A tryptophan on a loop is the landmark of this site, with a phenylalanine, several prolines and a patch of β-sheet nearby. The target is a glyoxalase/bleomycin resistance protein/dioxygenase superfamily protein, and its partner is a 65-residue minibinder.

Target: MGTKFNHTIIASTDRVRSAAFYRDLFELAEAPSWGPFTNLLLEDGVLLQFAEPPVEIQMQHYAFLVDDDLFDRAYARLREQGVDHAADPHWQRPGETNTEHGGRGVYFRDPSGHGLEMITRPYL

Starting binder: SKLLPPRPRWMMYYAHLNQVIQAAQAGDLEAFERLKAEAEQFAREQEMEEVFRPVIREIEERMAQ

The predicted pose of the binder on its target:
């Protein structure tokens, strides 16, 4: 067994609101939360820890691999909720998804302004 | 608003709090006291004690349960 990604801390303006956005969109499990973190688990046990640092948030990019059925449900949620999204990271194709990498992809943002992406096939 | 001026390495403090929490969950009192003291020193150096004191107190209270 080689290297596995285990956890990351996601800066947020409201950790409960941000965690709820990812949880509901991607149908994630909650994990026990202690201290300043609201926690979610990805399918392989990767821990997402949402925190509220009292500083200006530097935007990051987080991409999630989902199967086709989850992509359909999650994309329907984005559209139903009016979440701004695009086929590309520069918003040249707003309101669209892409098929540029052998699957489907879409770009959007989380409640704190982080760039998000969901894809149905790994880039490599 | 409780936004502070930029503080370098702020997210490193949050990563350190994970170590404090893990020591508390394991019941490892020696590691917990050492890691807590390190977190408190960092907060003093960054003039952020008021922001983090309640966080540390919550961890201590849950450990005592």
């Amino acid at each position: 067994m080689g290297t596995k990604f285990n956890h990351t801390i996601i800066a947020s303006t409201d950790r409960v609101r941000s965690a709820a956005f990812y949880r509901d969109l991607f149908e994630l499990a909650e994990a026990p939360s202690w201290g300043p973190f609201t926690n979610l688990l990805l399918e392989d046990g990767v821990l997402l820890q949402f925190a509220e640092p009292p500083v200006e948030i530097q935007m990051q990019h987080y991409a999630f691999l989902v199967d086709d059925d989850l992509f359909d449900r999650a994309y329907a949620r984005l559209r139903e909720q009016g979440v701004d999204h695009a086929a590309d990271p520069h918003w040249q194709r707003p309101g669209e998804t892409n098929t540029e990498h052998g699957g489907r992809g879409v770009y959007f943002r989380d409640p704190s302004g982080h760039g998000l992406e969901m894809i149905t096939r790994p880039y490599l | 608003s409780k936004l502070l001026p930029p503080r370098p390495r702020w997210m490193m403090y949050y990563a350190h709090l994970n170590q404090v929490i893990q020591a508390a969950q394991a019941g490892d009192l020696e590691a917990f006291e050492r890691l807590k003291a390190e977190a408190e020193q960092f907060a003093r150096e960054q003039e952020m004690e008021e922001v983090f004191r309640p966080v540390i107190r919550e961890i201590e209270e849950r450990m005592a349960q």

At the start, binder helix 1 runs from the target's Pro53–Val55 loop, past Phe37, to that tryptophan, Trp34. Helix 3 meets the Trp34 loop too. All structures and effects here are computed predictions, without experimental confirmation.

## Step 1: Leu3, Leu17, Asn18

The binder mutations are Leu3 to Phe, Leu17 to Gln and Asn18 to Gln. The leucines only graze the target, while Asn18 rests on target Phe37 and hydrogen-bonds to Gln49. What the trio produces is unaltered predicted binding, so the starting design remains the current lead. Gln18 keeps the hydrogen bond and Gln17 meets target Pro36, perhaps offsetting the lost Phe37 contact.

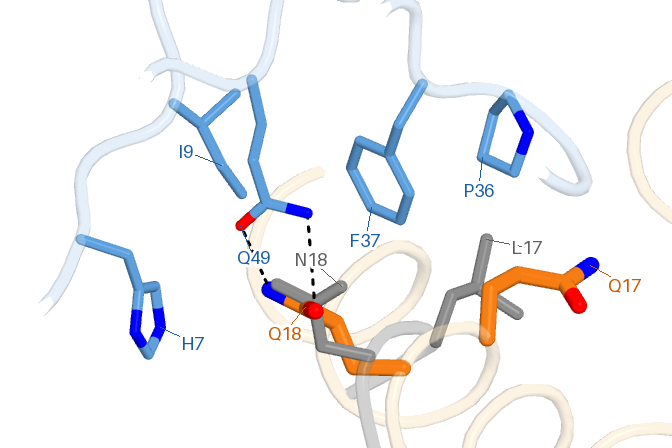
Asn18 to Gln and Leu17 to Gln, old side chains gray and new orange, with target Pro36, Phe37 and Gln49 in blue. In every panel, a dashed line is a polar contact in that particular model; some don't hold up in repeat predictions, and the text doesn't count them.

## Step 2: Met11, Tyr14, Arg62

Met11 to Val, Tyr14 to Val and Arg62 to Ile come together. Met11 touches target Ile9; Tyr14 sits among target Pro36, Phe37, Ala51 and Pro53, hydrogen-bonding to the Glu52 backbone; Arg62 lies against target Trp34. With these mutations, the binder is predicted to hold the target less firmly. No reliable pose emerges, but the shorter side chains probably cannot reach those partners.

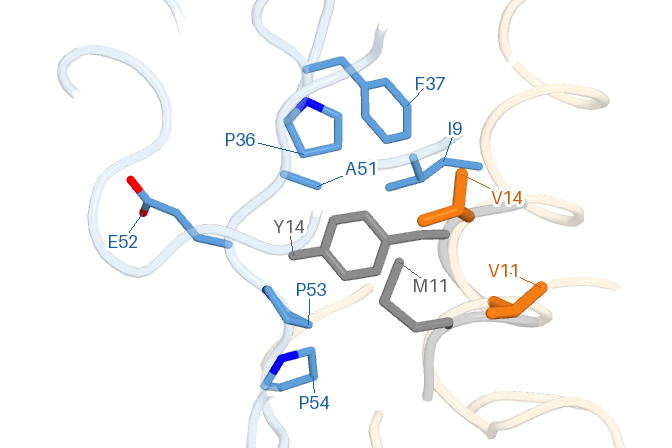
Tyr14 to Val and Met11 to Val, near target Ile9, Phe37 and Pro53.

## Step 3: Tyr14, Asn18

Tyr14 to Leu and Asn18 to Asp change two neighbours of target Phe37. Once both are in, modelled binding is looser, and the placement is uncertain. Either losing the aromatic ring or bringing a charge into the interface could be responsible.

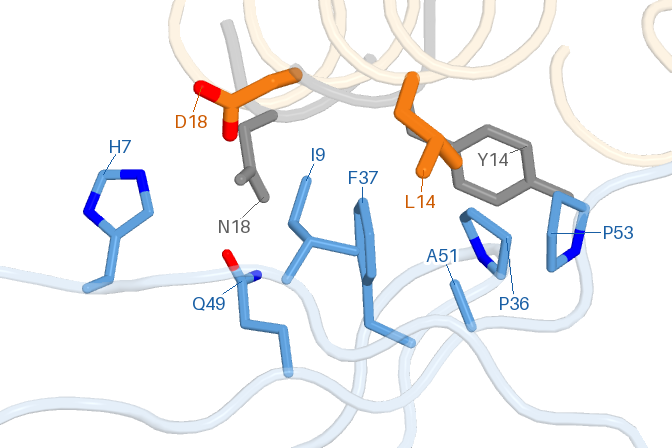
Tyr14 to Leu and Asn18 to Asp, near target Phe37 and Gln49.

## Step 4: Trp10, Tyr14, Ile21

Next come Trp10 to Met, Tyr14 to Ile and Ile21 to Trp. Flanking the tyrosine, Trp10 covers target Pro53 through Val55, and Ile21 bridges target Trp34 and Phe37. The result is weaker predicted binding, without a dependable pose. Every aliphatic replacement for Tyr14 has accompanied a loss, which suggests the ring matters, though none was made alone.

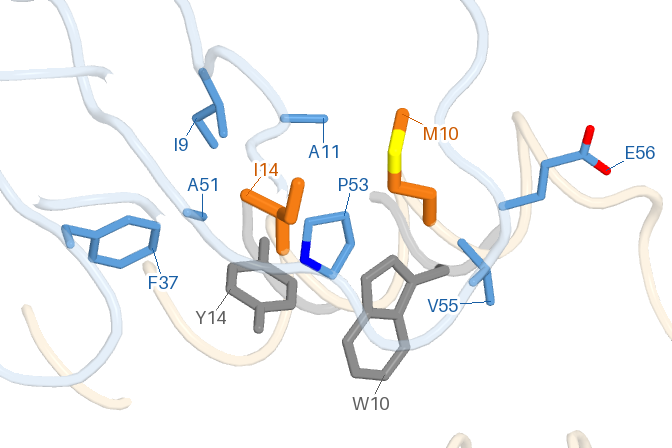
Tyr14 to Ile and Trp10 to Met, near target Phe37, Pro53 and Val55.

## Step 5: Leu3

Leu3 to Phe returns alone, where the binder's N-terminal loop brushes target Pro54 and Val55. The binder is expected to hold on about as firmly. Its pose is unresolved, but this position may be too peripheral to matter.

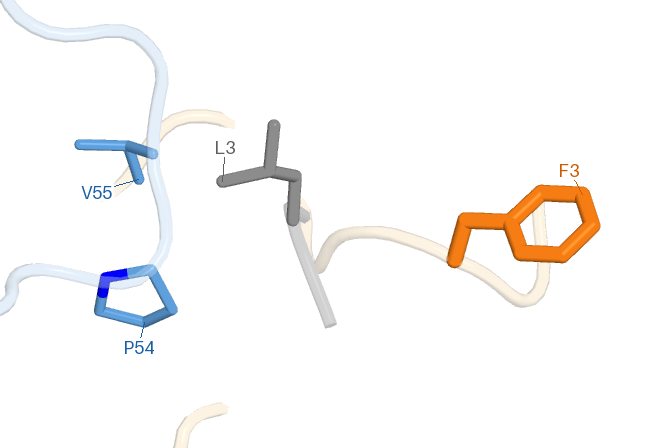
Leu3 to Phe, overlaid on the earlier pose, beside target Pro54 and Val55.

## Step 6: Leu3, Met63

Leu3 to Tyr, at that same edge, is paired with Met63 to Tyr, a helix 3 position without a persistent target partner. The variant binds much as before in the prediction. The geometry is uncertain, and extra rings at these margins seem to add little.

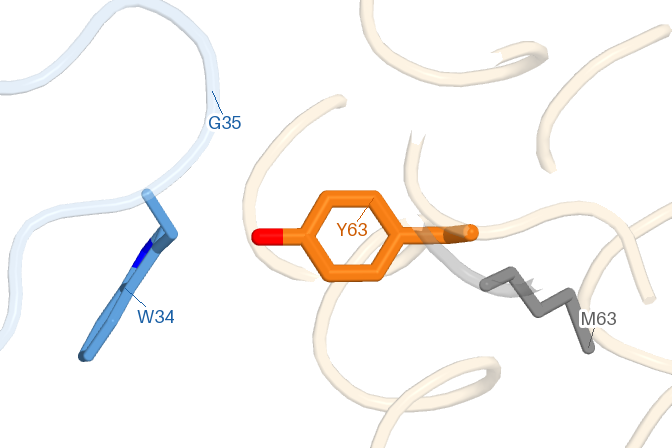
Met63 to Tyr, with target Trp34 and Gly35.

## Step 7: Trp10, Ala15, Ala24

Trp10 to Leu shrinks the cover over the target's Pro53 loop, while Ala15 to Met and Ala24 to Leu enlarge residues near target Ile9 and against Trp34, respectively. Together they produce weaker computed binding. With no trustworthy pose, lost aromatic packing and crowding at the alanines are both plausible causes.

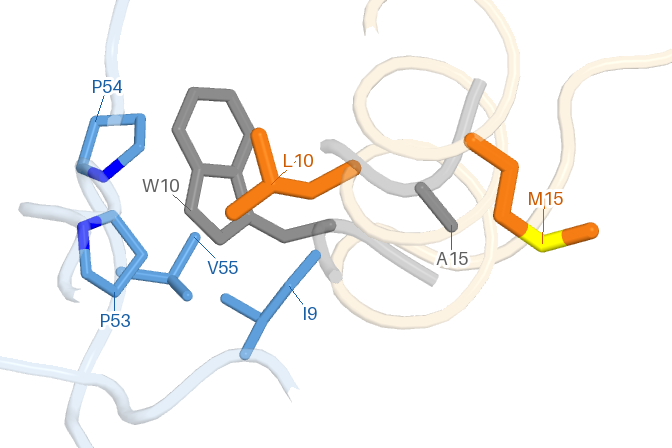
Trp10 to Leu and Ala15 to Met, near target Ile9, Pro53 and Pro54.

## Step 8: Lys2, Leu17, Glu58

Lys2 to Gln, Leu17 to Asp and Glu58 to Thr alter residues that skim target Pro54, Pro36 and Gly35, respectively. With them, the predicted grip loosens. The pose is doubtful, although aspartate, a poor helix former, would be an awkward neighbour for a nonpolar proline ring.

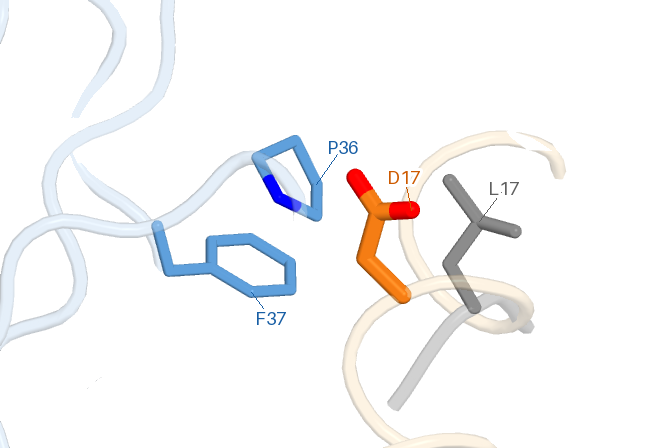
Leu17 to Asp, overlaid on the earlier pose, beside target Pro36 and Phe37.

## Step 9: Gln22

Gln22 to Arg changes a helix 1 residue with no lasting target contact. Once it is in, the binder is predicted to bind far more tightly, and this becomes the current lead. Arg22 finds no stable partner either. Binder Tyr14 gains target Ile9, while binder Trp10 loses target Val55 and binder Val55 eases off target Pro36. These shifts do not explain so large a gain.

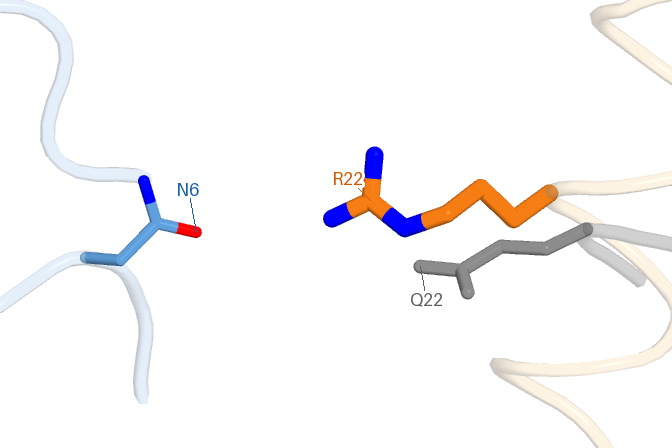
Gln22 to Arg, with target Asn6.

## Step 10: Arg62

Arg62 to Glu reverses the charge of a side chain that lies on target Trp34 and hydrogen-bonds to the Ser33 backbone. What it produces is far weaker predicted binding. Glu62 keeps neither contact. Arginine's long, positive side chain suits an indole ring, and a shorter carboxylate probably cannot stand in for it.

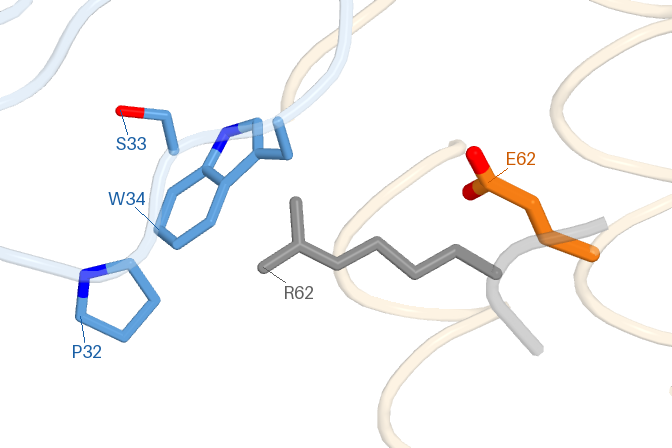
Arg62 to Glu, beside target Pro32, Ser33 and Trp34.

## Step 11: Glu58

Glu58 to His replaces a helix 3 residue just within reach of target Gly35. With histidine, the modelled binder holds less firmly. His58 makes no consistent contact; glutamate may be better at approaching the loop's backbone.

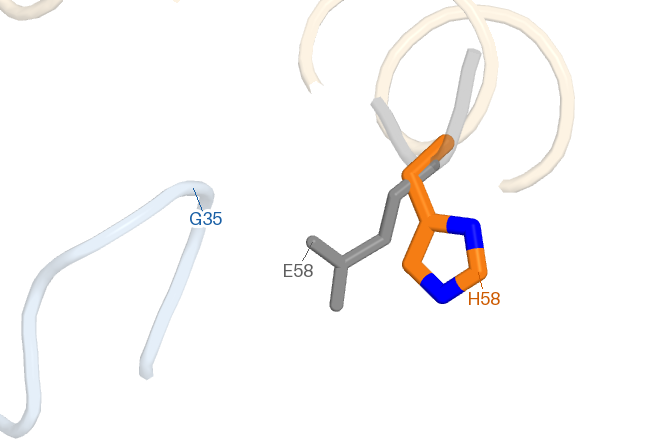
Glu58 to His, beside target Gly35.

## Step 12: Arg22

Arg22 to Phe puts a ring in place of the unpartnered arginine. Predicted binding stays about the same, and the current lead keeps arginine. Phe22 reaches target Leu47, and binder Glu58 gains a hydrogen bond to the target's Gly35 backbone. Positive charge at 22 therefore seems dispensable.

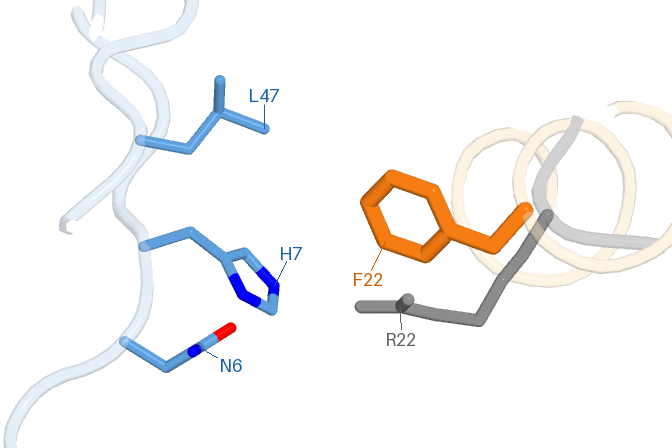
Arg22 to Phe, with target Asn6, His7 and Leu47.

## Step 13: Leu17, Asn18, Arg62

Leu17 to Gln, Asn18 to His and Arg62 to Trp change partners of target Pro36, Gln49 and Trp34, respectively. The outcome is much weaker computed binding, with no clear placement. Gln17 was tolerated in step 1, so suspicion falls on the other two, where rings replace hydrogen-bonded side chains.

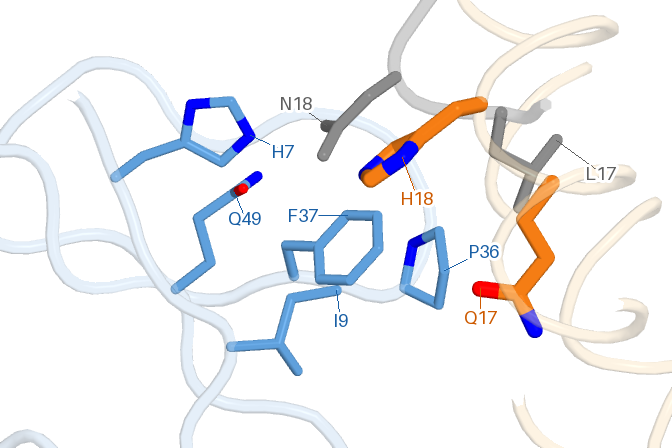
Asn18 to His and Leu17 to Gln, near target Pro36, Phe37 and Gln49.

## Step 14: Arg7, Val55

The binder takes Arg7 to Asn and Val55 to Phe. Arg7 by now has no regular partner, and the valine only skims target Gly35 and Pro36. With both mutations, the binder is predicted to hold more firmly, and it becomes the current lead. Asn7 meets target Gln58, and Phe55 covers target Gly35 and Pro36. Binder Pro6 gains target Val55, binder Met11 moves from target Ile9 to Pro53, and binder Glu58 hydrogen-bonds to the Gly35 backbone. A flat ring should suit a glycine–proline surface, but either mutation could be responsible.

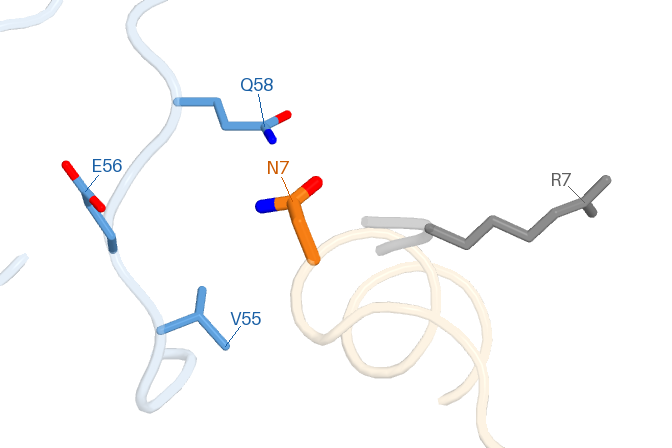
Arg7 to Asn, the old binder overlaid on the new pose, near target Val55, Glu56 and Gln58.

## Step 15: Leu17

Leu17 to Trp enlarges a side chain resting on target Pro36. Once it is in place, the binder is expected to bind more loosely. Trp17 touches both Pro36 and Phe37 of the target, yet binder Met11 loses target Pro53. The bulk may disturb how helix 1 sits.

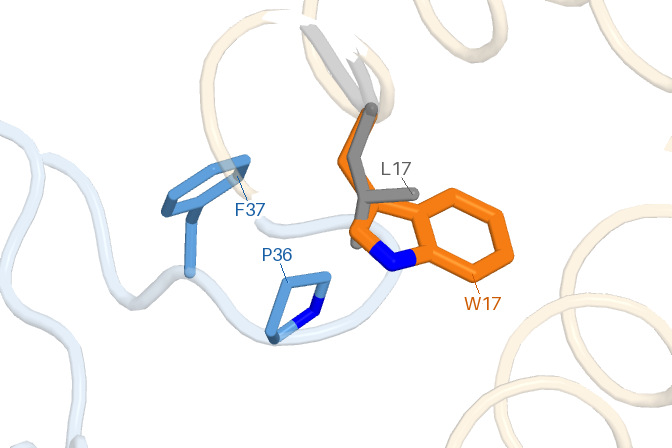
Leu17 to Trp, beside target Pro36 and Phe37.

## Step 16: His16, Leu17, Phe52

His16 to Arg, Leu17 to Ala and Phe52 to Tyr follow; only the leucine has a steady partner, target Pro36. They produce tighter predicted binding, and all three enter the current lead. Ala17 just grazes target Phe37, and Arg16 and Tyr52 remain unpartnered. Binder Asn7 loses target Gln58, and binder Arg62 its hydrogen bond to target Ser33. The contacts leave this gain unexplained, though a small, helix-favoring alanine might ease the fit.

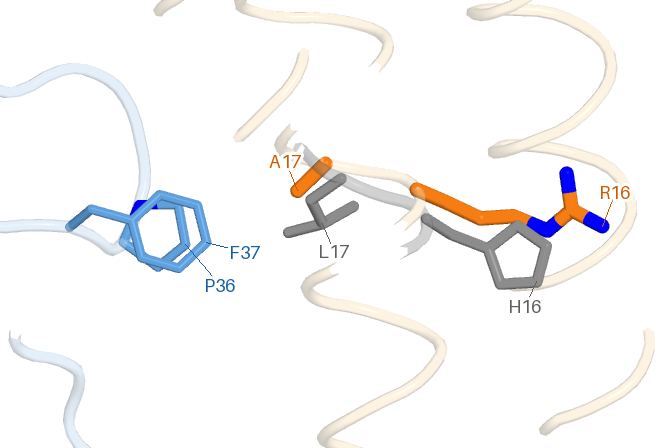
Leu17 to Ala and His16 to Arg, with target Pro36 and Phe37.

## Step 17: Asn18, Arg22

Asn18 to Gly removes the side chain engaging target Phe37 and Gln49, and Arg22 to Glu reverses a charge now brushing target His7. With this pair, the predicted hold is far weaker. No pose is reliable; the missing hydrogen bond, a more flexible helix or the new negative charge could each contribute.

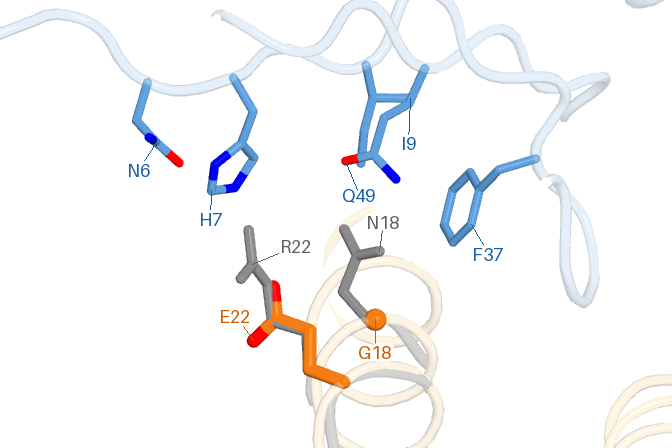
Asn18 to Gly and Arg22 to Glu, overlaid on the earlier pose, near target His7, Phe37 and Gln49.

## What the target wants

The best design comes from step 16 and is predicted to bind far better than the start, with a confidently modelled interface. It carries Arg7 to Asn, His16 to Arg, Leu17 to Ala, Gln22 to Arg, Phe52 to Tyr and Val55 to Phe.

Final binder: SKLLPPNPRWMMYYARANQVIRAAQAGDLEAFERLKAEAEQFAREQEMEEVYRPFIREIEERMAQ

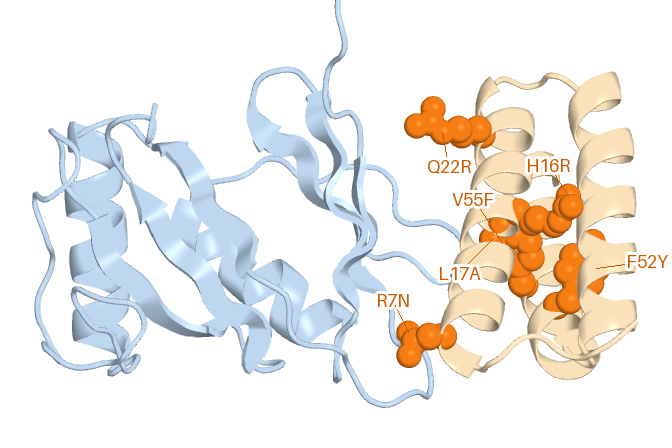
The final complex, target pale blue and binder pale orange, with side chains changed from the start as orange spheres.

On binder helix 1, the predictions favor aromatics at 10 and 14: tryptophan over target Pro53 and Pro54, and tyrosine among target Ile9, Pro36, Phe37, Ala51 and Pro53. They also favor an amide at 18 for target Gln49, with hydrophobic Ile21 retained across target Trp34 and Phe37. At binder position 22, arginine outperforms glutamine for unclear reasons, and phenylalanine does about as well as arginine.

On helix 3, the favored arrangement clasps the target's tryptophan loop, with binder Phe55 over Gly35 and Pro36, Glu58 at the loop backbone, and Ile59 and Arg62 against Trp34.

The clearest things to avoid in the binder are glutamate at 62, histidine at 58 and tryptophan at 17, each predicted to weaken binding alone. Combined mutations also argue against aliphatic residues at 10 and 14, and against giving up the amide at 18.